Substitutions in an antibody Fv designed against curlin

The target is curlin from Microbulbifer sp. A4B17, possibly a single domain of it, with the sequence: MMKNIAPLSAGTALAIISHGAIADSNTATVYQEGISNTATAVQSDPTATNNTIDQTQIGDNNTSYAEQSANSDGGTIIHIQTGDMNNAESYQDNSVGAYIEINQGDNNQYVFTNQSFIDGSSMSITQDGDGQTAIANQVGTANIGNIFQ

The starting Fv, numbered sequentially along each chain, is: VH: EVQLQESGPSLVKPSQTLSLTCSVTGDSITDSYQSWIRKFPGNKLEYMGYISYKGSTYYHPSLKSRISITRDTSKNQHYLQLSSVTTEDTATYYCANNEGEYWGEGTLVTVSA VL: DIVLTQSPATLSVTPGDSVSLSCRASQSVRKKFHWYQQKSHESPRLLIKYAFLLESGIPSRFSGSGSGTDFTLSINSVETEDFGMYFCQQLRNYPPTFGGGTKLEIK

Every structure and every effect on binding described here is predicted by computation rather than measured.

The first variant carries heavy-chain N98G in CDR-H3, where Asn98 rests against target Val139. Placed in the starting sequence, this substitution leaves predicted binding about where it was. Gly98 gives up the Val139 contact and only grazes target Phe117, which suggests that the asparagine side chain contributes little. The starting design remains the parent sequence, meaning the best design so far, from which each variant is made.

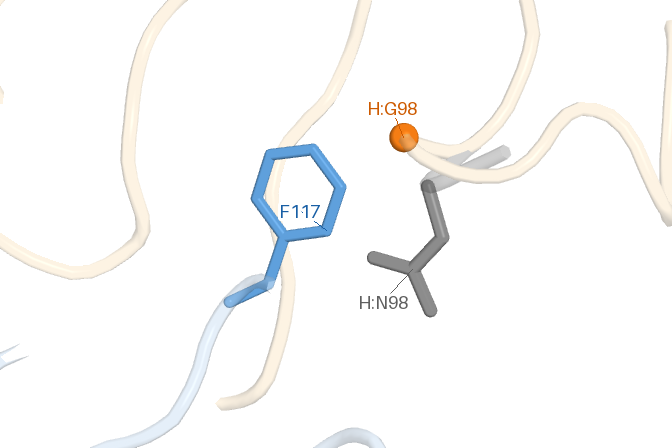
Heavy-chain N98G near target Phe117, with the old binder laid onto the new pose, the old side chain in gray, the new residue in orange and the target in blue. Only one of the repeated predictions is pictured each time, with dashes for its possible hydrogen bonds; a bond that most other predictions lack is treated as absent in the text.

Light-chain Y50F alters a CDR-L2 tyrosine that lies against target Phe112 and Asn137 and hydrogen-bonds to the latter. Following this substitution, the target is predicted to be bound better than by the parent sequence. Phe50 loses the hydrogen bond but keeps both packing partners and adds target Asn114. The ring appears to be the useful part, and the hydroxyl may cost more to strip of water than its bond returns. Y50F is carried forward.

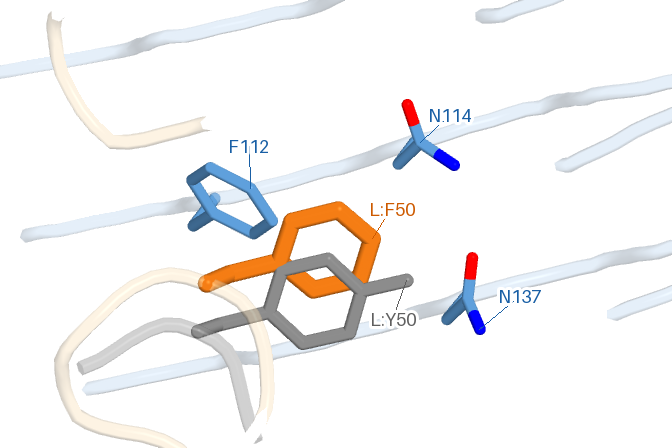
Light-chain Y50F with target Phe112, Asn114 and Asn137.

The next variant combines heavy-chain Y53T in CDR-H2 with light-chain R92L in CDR-L3. Heavy-chain Tyr53 contacts target Phe117, Asp119 and Thr141 and hydrogen-bonds to the backbone of target Ile118. Light-chain Arg92 forms a hydrogen bond with target Tyr65 and a salt bridge with target Glu67. The predicted binding outcome for the pair, compared with the parent sequence, is a gain. Thr53 only brushes target Asp119 and Thr141, while Leu92 settles against target Tyr91.

Elsewhere, heavy-chain Tyr33 and Tyr50 now meet target Asn94, with Tyr33 bonding to its backbone. Heavy-chain Ser52 leaves target Phe117, and light-chain Phe52 leaves target Phe112. Leucine suits an aromatic neighbor, and the smaller side chains may let the Fv seat differently, but neither substitution can be credited alone. Both enter the parent sequence.

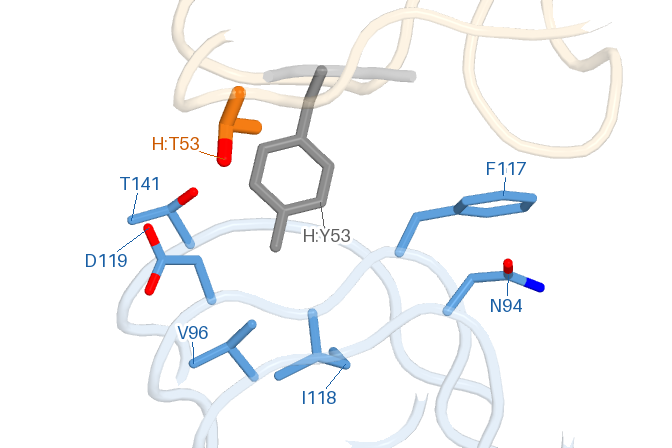
Heavy-chain Y53T with target Asn94, Val96, Phe117, Ile118, Asp119 and Thr141.

Heavy-chain N98G is tried again in this background, where Asn98 contacts both target Phe117 and Val139. Introduced into the parent sequence, it leaves computed binding essentially unchanged. Gly98 retains only a faint contact with Phe117, so the packing of the asparagine again seems dispensable. The parent sequence keeps Asn98.

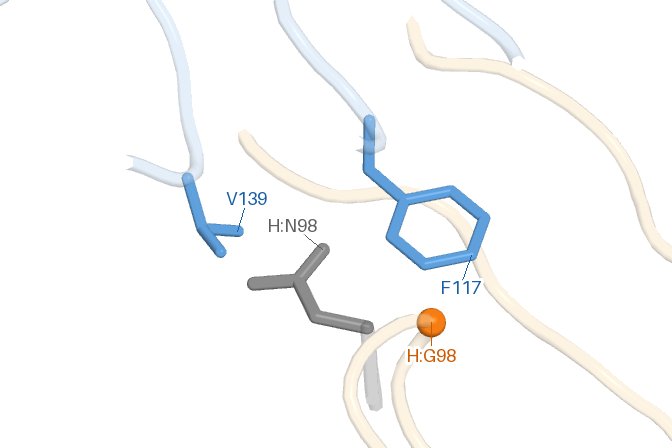
Heavy-chain N98G with target Phe117 and Val139.

Heavy-chain E101S replaces a CDR-H3 glutamate that only just reaches target Val139. After this substitution, the target is expected to be bound less well than by the parent sequence. Ser101 has no persistent target contact, and other heavy-chain residues let go: Tyr33 stops packing against target Asn94, Asn98 leaves target Val139, and Glu99 loses its hydrogen bond to target Asn137. The effect is probably indirect, with Glu101 perhaps helping to set the shape of the loop. Glu101 is retained.

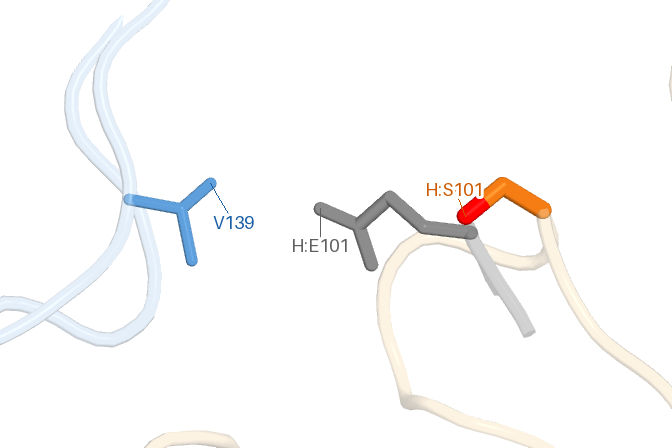
Heavy-chain E101S with target Val139.

Heavy-chain N98R puts a long, positively charged side chain where asparagine sits against target Phe117 and Val139. With the parent sequence as the reference, the modelled binding outcome is a loss. Arg98 keeps only the Val139 contact. Because glycine sheds packing here without penalty, the likelier cause is the bulk or charge of arginine beside a nonpolar patch. The variant is set aside.

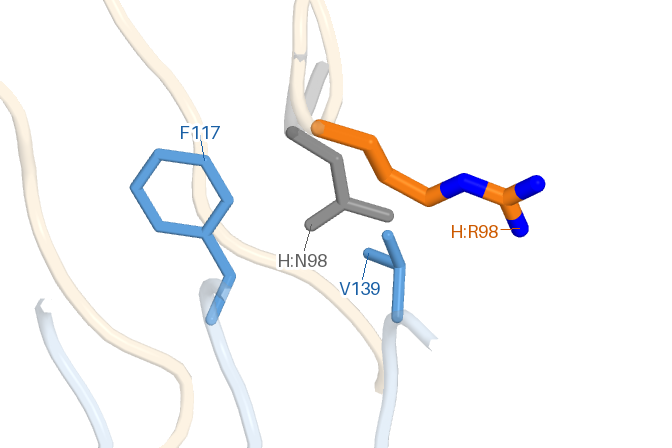
Heavy-chain N98R with target Phe117 and Val139.

Heavy-chain T53I exchanges the threonine that skims target Asp119 and Thr141 for another branched residue, this one nonpolar. In the parent sequence, the substitution leaves predicted binding much as it was. Ile53 makes only glancing contacts with target Phe117, Asp119 and Thr141, apparently too slight for the change in polarity to matter. Thr53 stays.

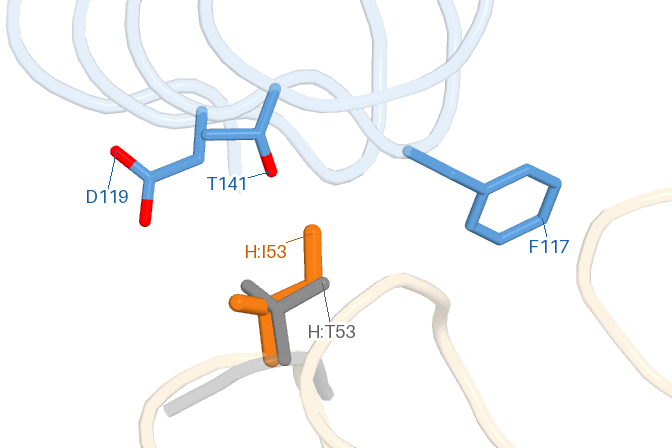
Heavy-chain T53I with target Phe117, Asp119 and Thr141.

Light-chain L92H replaces the leucine that leans on target Tyr91. Following this substitution, the target is predicted to be bound about as well as by the parent sequence. His92 instead contacts target Glu67 and hydrogen-bonds to it, and heavy-chain Thr53 gains a hydrogen bond to target Asp119. The new polar contacts seem roughly to repay the lost nonpolar one. Leu92 is kept.

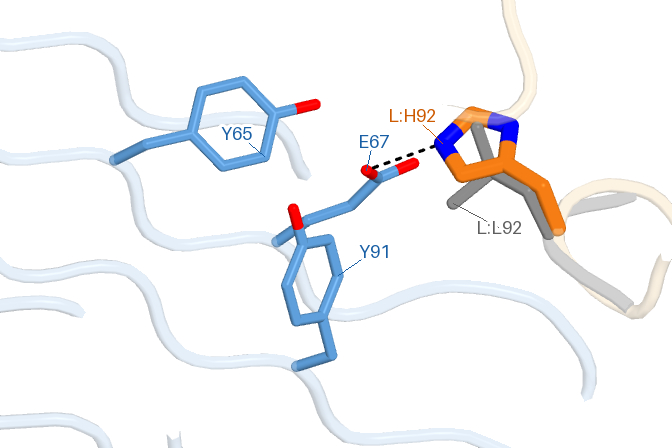
Light-chain L92H with target Tyr65, Glu67 and Tyr91.

Heavy-chain Y33N changes a CDR-H1 tyrosine that lies against target Asn94 and Phe117 and hydrogen-bonds to the Asn94 backbone. Relative to the parent sequence, the computed binding outcome is a large loss. Asn33 still contacts Phe117 but no longer engages Asn94, and the bond between heavy-chain Glu99 and target Asn137 disappears. Asparagine can form hydrogen bonds, but it probably lacks the reach and broad ring surface needed to meet both target loop residues at once. Tyr33 is retained.

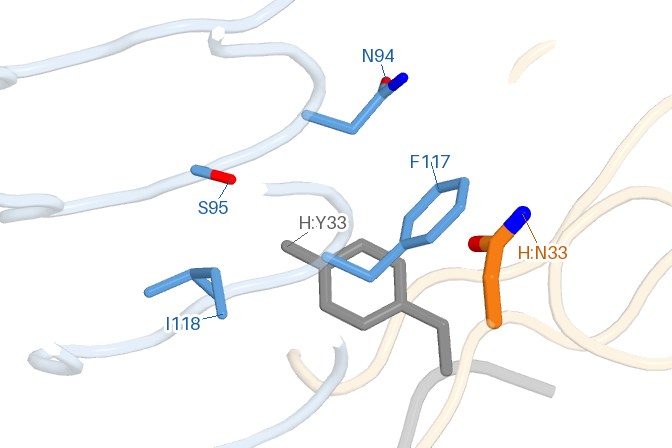
Heavy-chain Y33N with target Asn94, Ser95, Phe117 and Ile118.

Heavy-chain E99A shortens a CDR-H3 glutamate that contacts target Phe117 and hydrogen-bonds to target Asn137. Placed in the parent sequence, it leaves modelled binding about the same. Ala99 keeps the Phe117 contact without the hydrogen bond, and heavy-chain Asn98 comes away from target Val139. These interactions appear to be worth little, so their loss alone is unlikely to explain the E101S or Y33N outcomes. The substitution is not adopted.

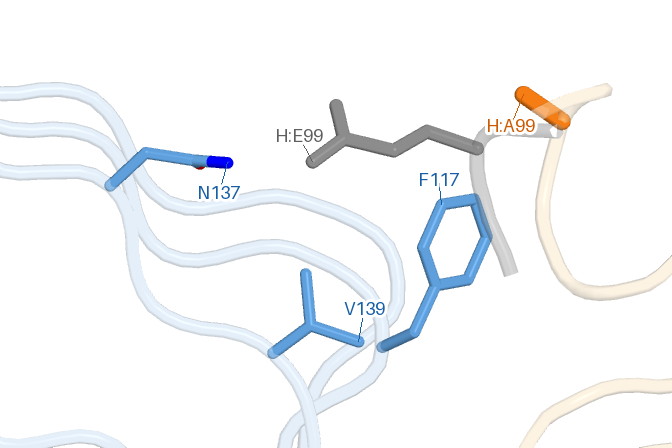
Heavy-chain E99A with target Phe117, Asn137 and Val139.

Light-chain L53T affects a CDR-L2 leucine resting on target Ile135. With this substitution, the target is expected to be bound roughly as well as by the parent sequence. The smaller threonine scarcely reaches Ile135, which suggests that this nonpolar contact is minor, perhaps because light-chain Phe52 also covers that residue. Light-chain Leu53 remains.

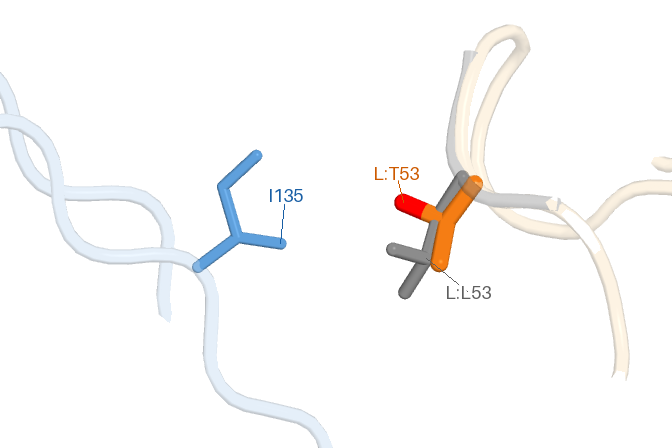
Light-chain L53T with target Ile135.

Light-chain Y94R replaces a CDR-L3 tyrosine that fits against target Ala70 and Asn94 and hydrogen-bonds to that asparagine. The predicted binding outcome, set against the parent sequence, is a large loss. Arg94 keeps the Ala70 contact and forms a salt bridge with target Asp45, but abandons target Asn94. Light-chain Leu92 also leaves target Tyr91, while light-chain Phe52 regains target Phe112. The new charge pair seems a poor replacement for a ring that both packs and bonds at target Asn94, echoing heavy-chain Y33N. Light-chain Tyr94 is kept.

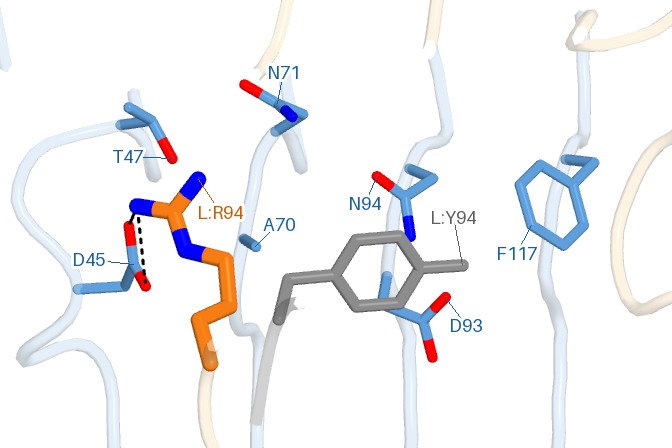
Light-chain Y94R with target Asp45, Thr47, Ala70, Asn71, Asp93, Asn94 and Phe117.

Light-chain R30P changes a CDR-L1 arginine that lies along target Tyr65 and Tyr91, hydrogen-bonds to Tyr91 and forms a salt bridge with target Glu89. In the parent sequence, it causes a strongly unfavorable shift in predicted binding. Pro30 still contacts both tyrosines but makes neither polar interaction. Light-chain Leu92 moves from target Tyr91 to Glu67, light-chain Phe52 picks up target Phe112, and heavy-chain Tyr33 loses its bond to the target Asn94 backbone. The missing charge and hydrogen bond are plausible causes, although proline may also distort the loop. Arg30 stays.

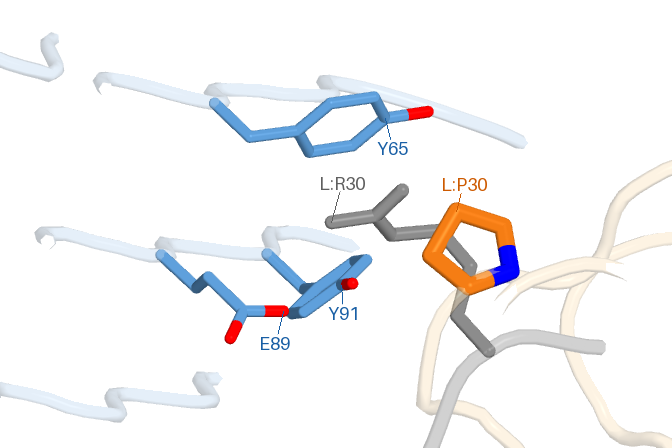
Light-chain R30P with target Tyr65, Glu89 and Tyr91.

Another variant pairs heavy-chain T53F with light-chain F50Y. Heavy-chain Thr53 lightly touches target Asp119 and Thr141, and light-chain Phe50 sits against target Phe112, Asn114 and Asn137. Following both substitutions, the target is predicted to be bound worse than by the parent sequence. Heavy-chain Phe53 spreads over target Phe117, Ile118, Asp119 and Thr141. Light-chain Tyr50 keeps the existing packing and adds a hydrogen bond to target Asn114, and light-chain Phe52 meets target Phe112.

These added contacts do not explain the loss. F50Y reverses a substitution that was favorable by itself, so the restored hydroxyl is a reasonable suspect, but the effect of T53F cannot be separated from it. Neither is carried forward.

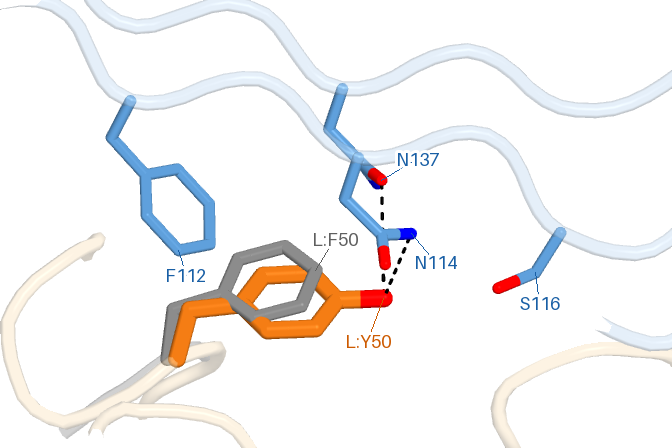
Light-chain F50Y with target Phe112, Asn114, Ser116 and Asn137.

Heavy-chain K54R exchanges one basic residue for another in CDR-H2, where Lys54 forms a salt bridge with target Asp119. The computed binding outcome, compared with the parent sequence, is a gain. Arg54 preserves the salt bridge and also packs against target Val96 and Asp119, while heavy-chain Thr53 gains a hydrogen bond to Asp119. The longer side chain and flat guanidinium group probably add close contact without sacrificing the charge pair. K54R is adopted.

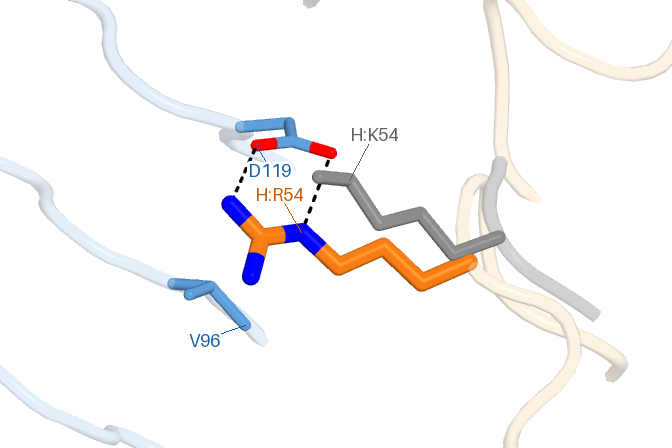
Heavy-chain K54R with target Val96 and Asp119.

The best design overall carries heavy-chain Y53T and K54R with light-chain Y50F and R92L. It is predicted to bind far better than the starting Fv, and its interface is modelled with confidence. Its sequence is: VH: EVQLQESGPSLVKPSQTLSLTCSVTGDSITDSYQSWIRKFPGNKLEYMGYISTRGSTYYHPSLKSRISITRDTSKNQHYLQLSSVTTEDTATYYCANNEGEYWGEGTLVTVSA VL: DIVLTQSPATLSVTPGDSVSLSCRASQSVRKKFHWYQQKSHESPRLLIKFAFLLESGIPSRFSGSGSGTDFTLSINSVETEDFGMYFCQQLLNYPPTFGGGTKLEIK

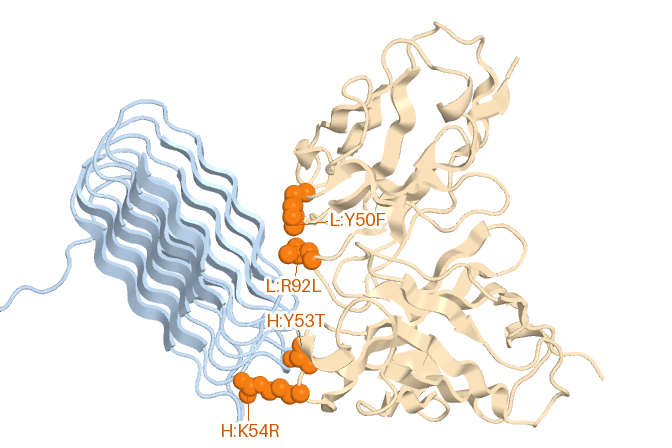
The whole final complex, with the target in pale blue, the binder in pale orange and the side chains that differ from the start as orange spheres.

Against this target, the predictions favor tyrosines at heavy-chain 33 and light-chain 94, both packing and hydrogen-bonding at target Asn94, and arginine at light-chain 30, pairing with target Glu89 beside target Tyr65 and Tyr91. The one replacement tried at each of these positions brings a large predicted loss. They also favor arginine over lysine at heavy-chain 54, facing target Asp119, and phenylalanine over tyrosine at light-chain 50, next to target Phe112. Glutamate is preferred to serine at heavy-chain 101 despite little direct contact. Light-chain Lys31 and Lys32 complement target Glu89 and Asp93, but their importance is untested.

Heavy-chain Thr53 and light-chain Leu92 are favored as a pair, with isoleucine tolerated at the former and histidine at the latter. Smaller residues at heavy-chain 98 and 99 and light-chain 53 change predicted binding little. The predictions argue against arginine at heavy-chain 98, proline at light-chain 30, and giving up the tyrosine contacts at target Asn94, even in exchange for a new salt bridge.